# A nanobody against an Atribacterota deaminase

The starting design is a 112-residue nanobody modelled against a helical face of its target, 2-iminobutanoate/2-iminopropanoate deaminase from Atribacterota.

Target: MDSIQVVVAGPKNVPYSGALYAGDFIYVSGQVPLDESKQVVGEDIETQTTFVLEKIETLLAKAGANLNHIVKTTVFLTDMKNFSKMNEAYGKKFKDIYPCRSCIEVGQLPAPVLIEIEAIAYFPKK

Starting design: EVQLVESGGGLVQAGGSLRLSCVASGIDSNMFGIAWYRQPPGNERDWVATIGFFLIDYADSVKGRFTVSRDNAKNTLYLQMNSLEPEDTATYYCWDIRGDIWGQGTLVTVSS

Numbering is sequential along each chain, and residues belong to the binder unless marked as the target's. In CDR2, F54 and L55 lie against target F51 and its neighbors, the backbone hydrogen-bonds to target E54, and D57 forms a salt bridge with target K62. In CDR3, W95 and I97 cover the helix end around target A61, while R98 reaches the backbone of target K92. Framework residues Y37 and W47 also make contact.

All structures and binding outcomes here are computed, with nothing measured in a lab. Each mutant is compared with the parent sequence, meaning the best design so far.

## Mutant 1

Q: Up, down or flat: predicted binding after F54Y?

A: Down. The ring keeps most of its partners but loses target V41, and elsewhere D57 comes close to the like-charged target E36. The added hydroxyl may shift the fit, though the contacts do not establish a cause.

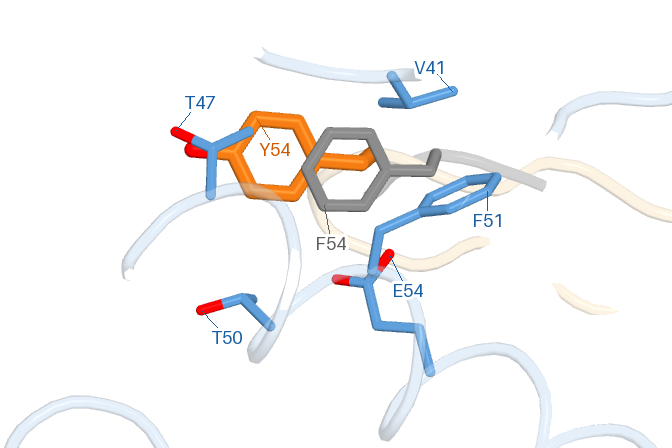
F54Y near target V41, F51 and E54, with the old side chain gray, the new one orange and target residues blue. These views use one predicted model apiece and draw its polar contacts as dashes; a bond that most other predictions lack is treated as absent in the text.

## Mutant 2

Q: Does W95G outperform the parent sequence in predicted binding?

A: No, it underperforms badly, and no reliable pose emerges. W95 covers target A61, G64 and A65. Such small residues leave room for a broad ring, and glycine probably leaves that surface bare.

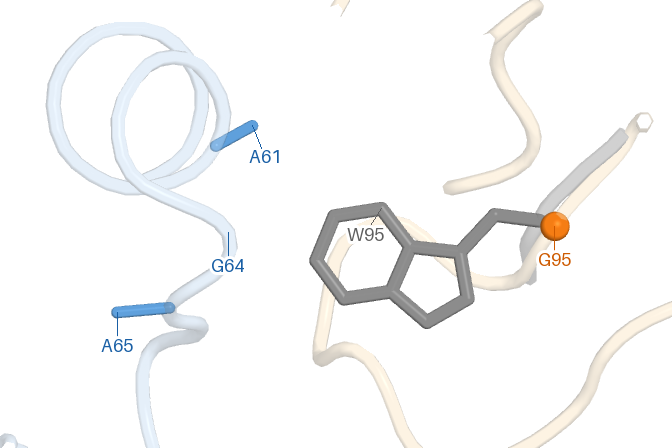
W95G laid onto the parent's pose, beside target A61, G64 and A65.

## Mutant 3

Q: Would D100N likely compromise the binder's hold?

A: Yes, likely severely: the model cannot place the binder with confidence. D100 only grazes target N66, so its contacts do not explain why swapping an acid for an amide costs so much.

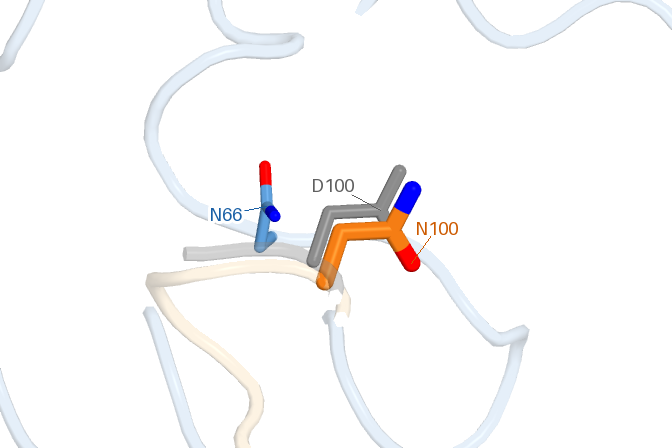
D100N beside target N66.

## Mutant 4

Q: Is predicted binding better after G52E+F53R+I97V+D100A, or not?

A: Not. It's far worse, with no dependable pose. G52 lies by target E54, where another acid could be repelled, and D100 is again replaced. Neither can be separated from the changes at 53 and 97.

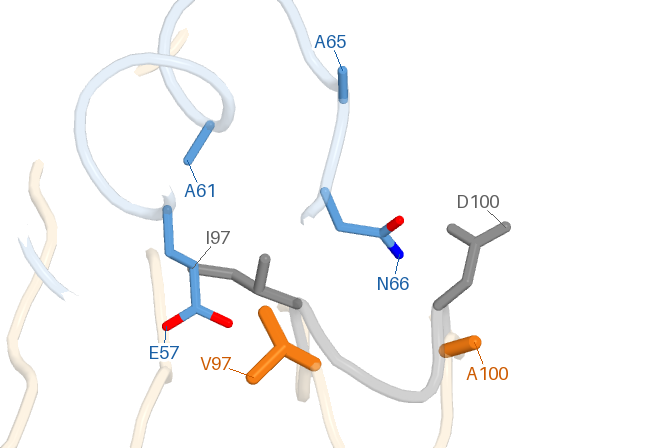
I97V and D100A laid onto the parent's pose, near target E57, A61 and N66.

## Mutant 5

Q: Does predicted binding go up, down or stay flat with T50N+F54Y+L55T+I97Y?

A: Sharply down, and the pose becomes uncertain. Threonine offers less nonpolar surface to target F51 than L55 does, and tyrosine may be too large for the place I97 fills beside target A61. The blame could lie with any of the changes.

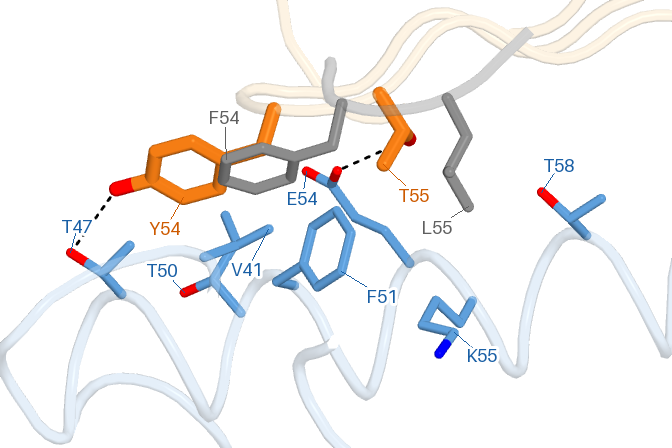
F54Y and L55T near target F51, E54, K55 and T58.

## Mutant 6

Q: Is I97L predicted to outperform the parent sequence?

A: No, it underperforms. Leucine still touches target E57, A61 and N66, but the backbone hydrogen bond to target N66 disappears, and W95 loses target A61. Moving the side chain's branch point seems to disturb how CDR3 sits.

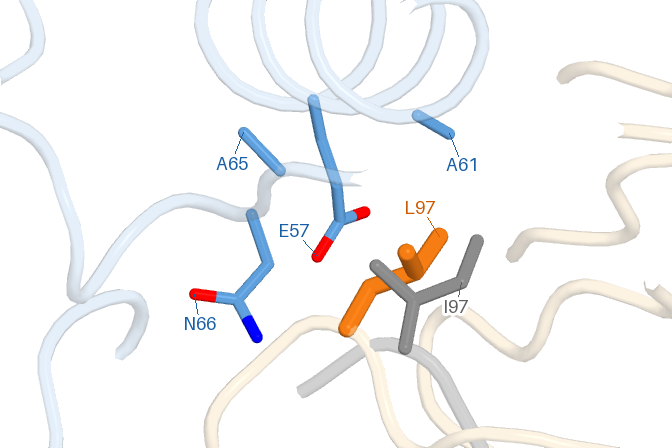
I97L beside target E57, A61 and N66.

## Mutant 7

Q: Would F54W+L55I+I97V be expected to loosen the hold?

A: Yes, it would probably weaken. I55 keeps leucine's contacts, but W54 loses target T47, V97 loses target A61, and R98 no longer bonds to the backbone of target K92. These losses may add up, though none is tested separately.

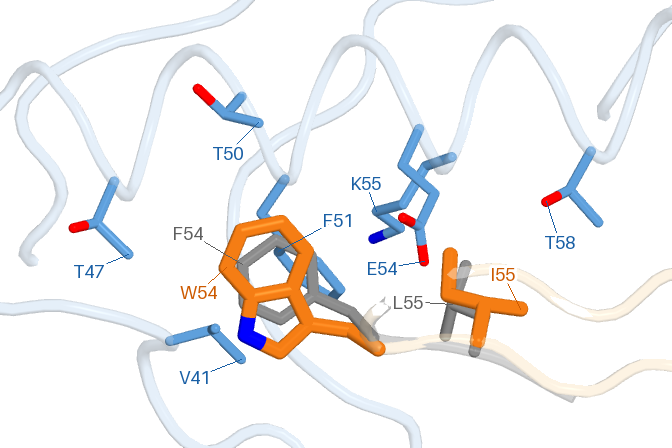
F54W and L55I near target T47, F51 and E54.

## Mutant 8

Q: Is modelled binding better after F53H+F54Y+L55I+R98Y, or not?

A: Better, yes, and this becomes the parent sequence. Y98 trades arginine's bond to target K92 for packing against target K93 and K95, plausibly because a ring suits lysine's long carbon chain better than another positive charge does. CDR2 keeps its backbone bonds to target E54, though I55 loses target T58. F54Y hurts alone yet retains target V41 here, so context matters and the credit belongs to the set.

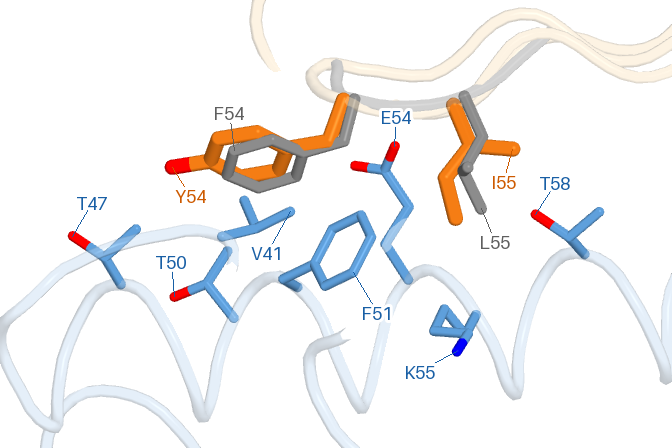
F54Y and L55I near target V41, F51, E54 and T58.

## Mutant 9

Q: Up, down or flat: predicted binding after D100N in the new parent sequence?

A: Far down, again without a trustworthy pose. D100 still just brushes target N66. The repeat suggests that its charge matters, perhaps for the shape of CDR3.

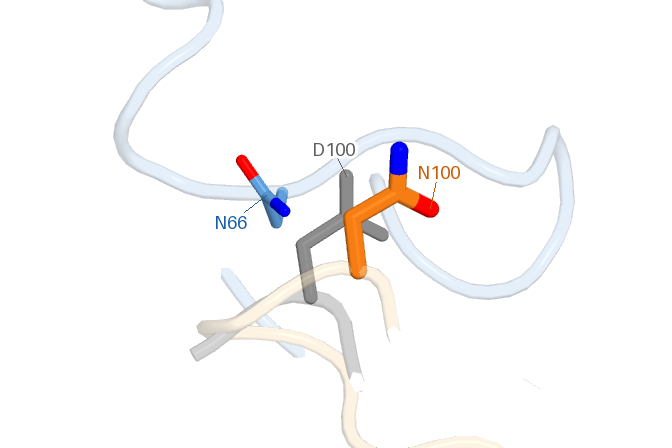
D100N next to target N66.

## Mutant 10

Q: Does G33L+Y54R+Y98V beat the parent sequence in predicted binding?

A: No, it falls far short, and no clear pose is found. It removes the rings that meet target F51 and the target lysines K93 and K95, while adding bulk near target E57. Any of these could be responsible.

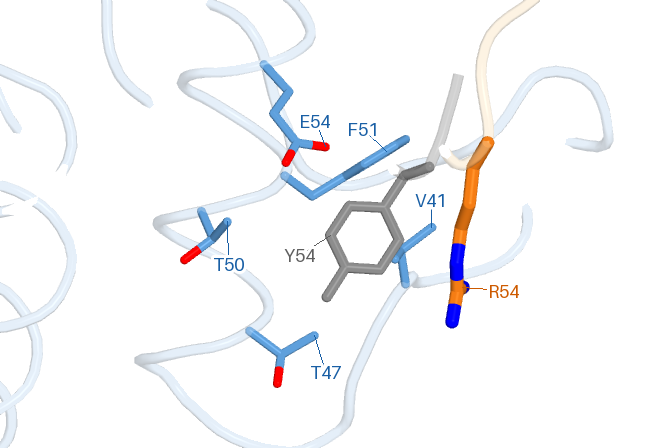
Y54R near target V41, F51 and E54.

## Mutant 11

Q: Would Y54G+I55L+W95Y+G99N likely compromise the hold?

A: Yes, likely by a wide margin, with the binder's placement left unresolved. Glycine removes the ring against target F51, and tyrosine offers less surface than W95 near target A61. These are plausible causes, although positions 55 and 99 change too.

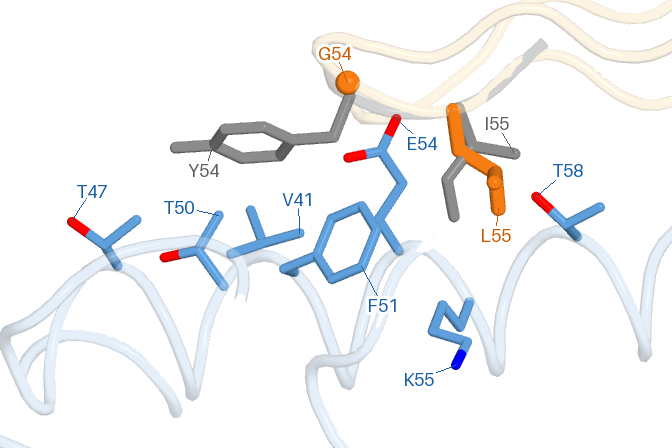
I55L and Y54G near target F51, E54 and K55.

## Mutant 12

Q: Is predicted binding better after G33T, or not?

A: Much better, and the change is carried forward. In CDR1, G33 hardly reaches target E57, whereas threonine both packs against it and hydrogen-bonds to it. A short side chain with a hydroxyl appears to fill a gap while giving the acid a partner.

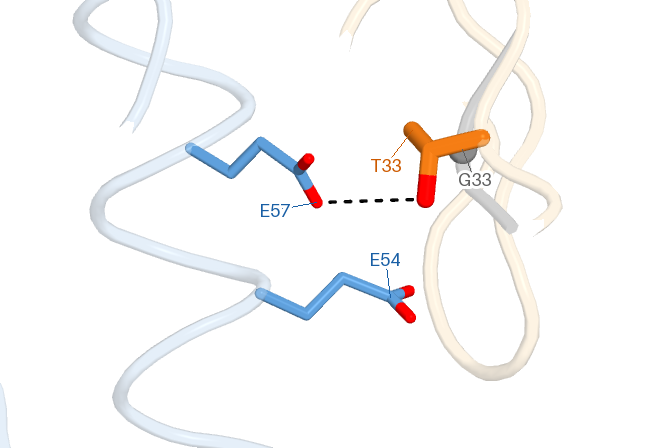
G33T beside target E54 and E57.

## Mutant 13

Q: Which way does predicted binding move with G52L+D57G+W95F+I97G?

A: Steeply down. L52 gains packing on target E54 and E57, but the salt bridge to target K62 goes, and positions 95 and 97 give up the patch around target A61. Y37 also loses its backbone partners there. The new packing seems a poor exchange.

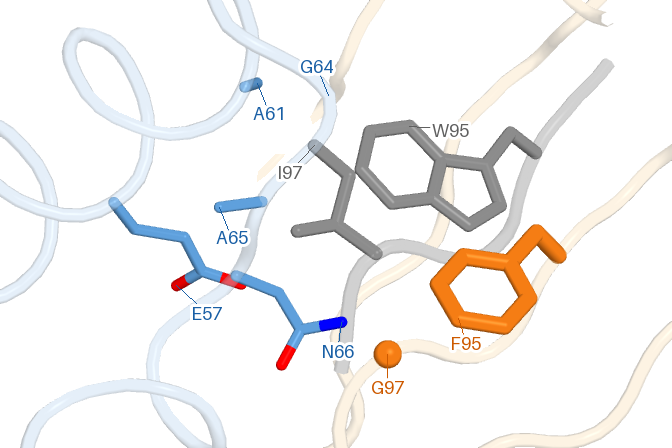
I97G and W95F near target A61, G64, A65 and N66.

## Mutant 14

Q: Does I97N outperform the parent sequence in the model?

A: No, it underperforms greatly. Asparagine keeps the backbone bond to target N66 but loses target A61, and Y37 loses its bond to target G64. The alanine's methyl group probably needs a nonpolar neighbor.

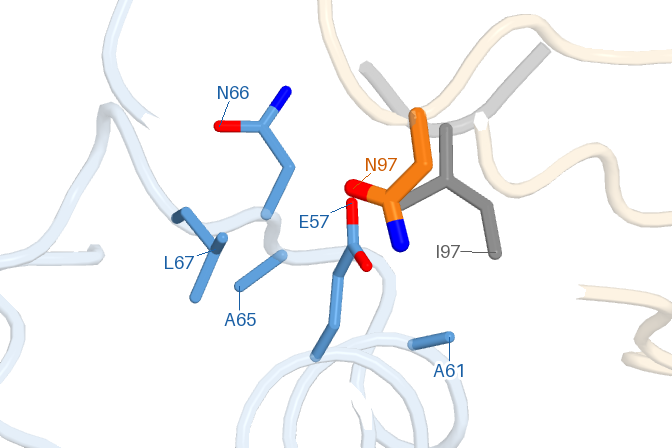
I97N beside target E57, A61 and N66.

## Mutant 15

Q: Is T50L+I55R+Y98Q+D100H likely to compromise the hold?

A: Yes, a large loss is predicted. R55 gains a salt bridge to target E36, Q98 and H100 bond to target N68, and L50 meets target E57. However, D57 loses target K62, Y37 loses target G64, and Y54 loses target V41. The new contacts apparently come at the expense of the established fit.

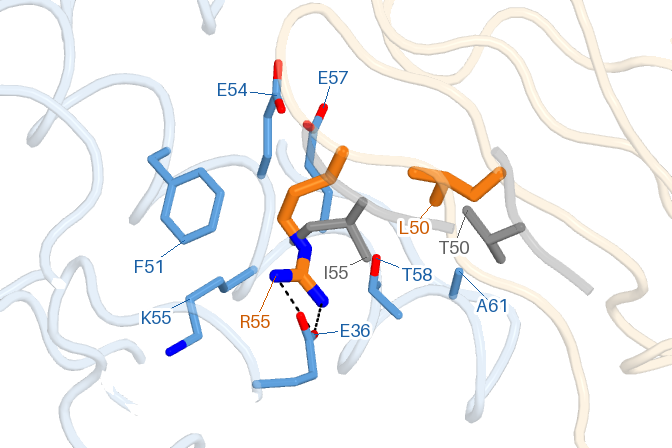
I55R and T50L near target E36, F51, E57 and T58.

## Mutant 16

Q: Is computed binding better after G52Y, or not?

A: Not. It's much worse, and no convincing pose remains. G52 sits near target E54, which the CDR2 backbone hydrogen-bonds. A large ring probably obstructs that close approach.

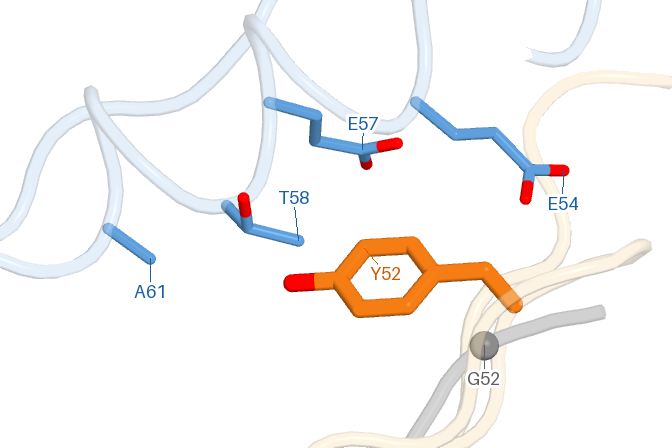
G52Y near target E54, E57 and T58.

## Mutant 17

Q: Up, down or flat: predicted binding after I34M+I97V+G99N?

A: Up, making this the parent sequence. N99 hydrogen-bonds to target K95, which glycine only skims in the parent. V97, branched close to the backbone like isoleucine, preserves the packing and the bond to target N66, and T50 now rests on target T58. Position 34 has no steady contact before or after. The new bond may help, but no change is isolated.

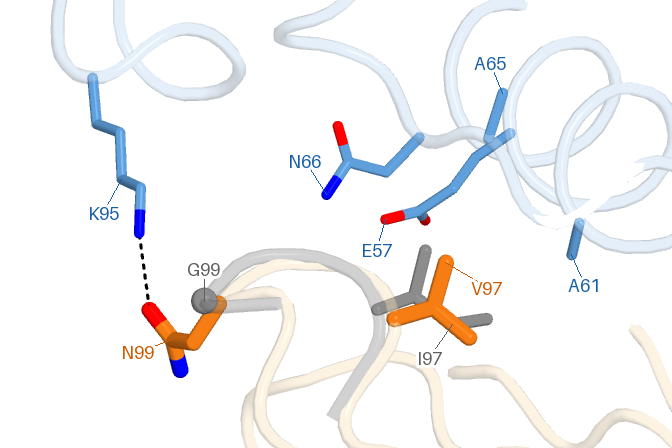
I97V and G99N near target A61, N66 and K95.

## Mutant 18

Q: Is I55Y expected to outperform the parent sequence?

A: No, it underperforms heavily. Tyrosine keeps isoleucine's partners, but neighboring Y54 stops packing on target V41 and E54. The bulkier residue may push its neighbor out of place.

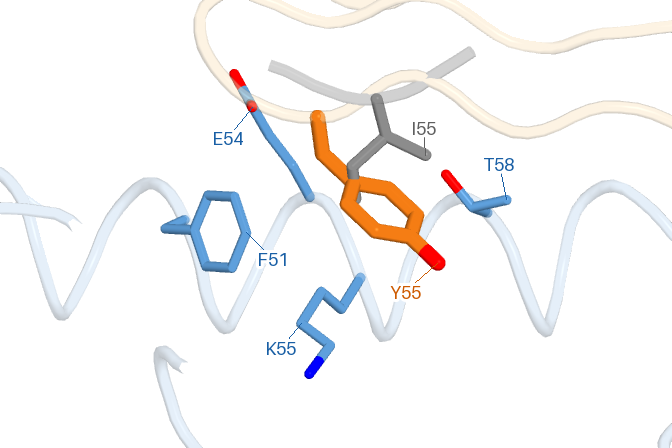
I55Y beside target F51, E54, K55 and T58.

## Mutant 19

Q: Would T33I+G52A+D57G likely compromise the hold?

A: Yes, likely a great deal. I33 touches target E57 and T58 but has no hydroxyl to bond with, and G57 forfeits the salt bridge to target K62. A52 gains packing on target E54, while V97 loses target E57. The missing polar bonds are plausible causes, though untested individually.

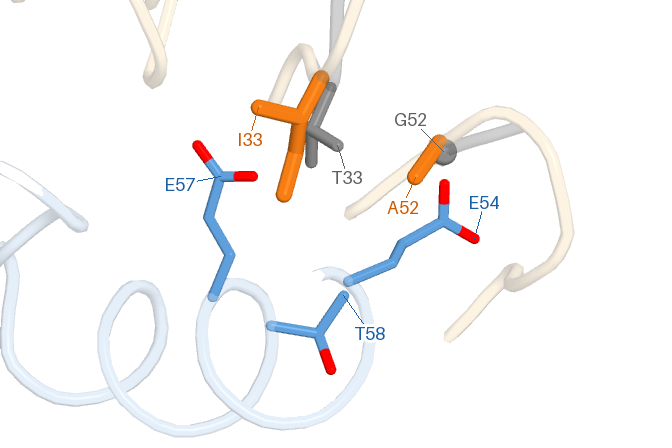
T33I and G52A near target E54, E57 and T58.

## What this target wants

The best design is mutant 17, which carries G33T+I34M+F53H+F54Y+L55I+I97V+R98Y+G99N. It has a confidently modelled interface and is predicted to bind far better than the starting design.

Final design: EVQLVESGGGLVQAGGSLRLSCVASGIDSNMFTMAWYRQPPGNERDWVATIGHYIIDYADSVKGRFTVSRDNAKNTLYLQMNSLEPEDTATYYCWDVYNDIWGQGTLVTVSS

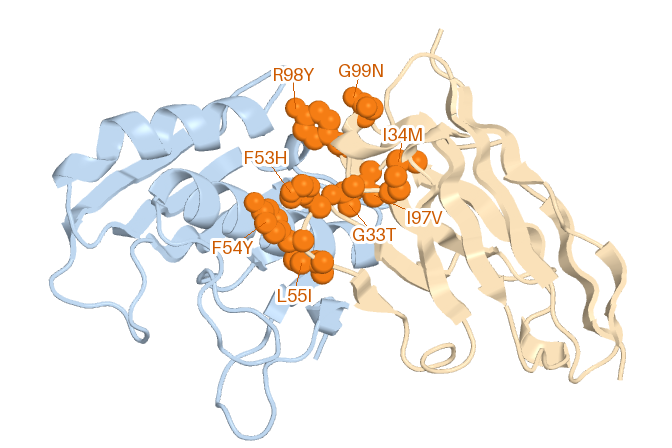
The final complex, with the target pale blue, the binder pale orange and side chains that differ from the start as orange spheres.

The predictions favor a small hydrogen-bonding side chain at 33 facing target E57, with threonine giving the clearest single gain. In CDR2, they favor an aromatic ring at 54 and a compact nonpolar residue at 55 against target F51, with the backbone bonded to target E54. Around target A61, they favor tryptophan at 95 and isoleucine or valine at 97, supported by Y37 and W47.

Y98 and N99 appear to suit the target lysines K93 and K95, and D57 pairs with target K62, although that evidence comes from combined changes. The predictions argue against large rings at 52 or 55, glycine at 95, leucine or asparagine at 97, and replacing D100, however slight its contact looks.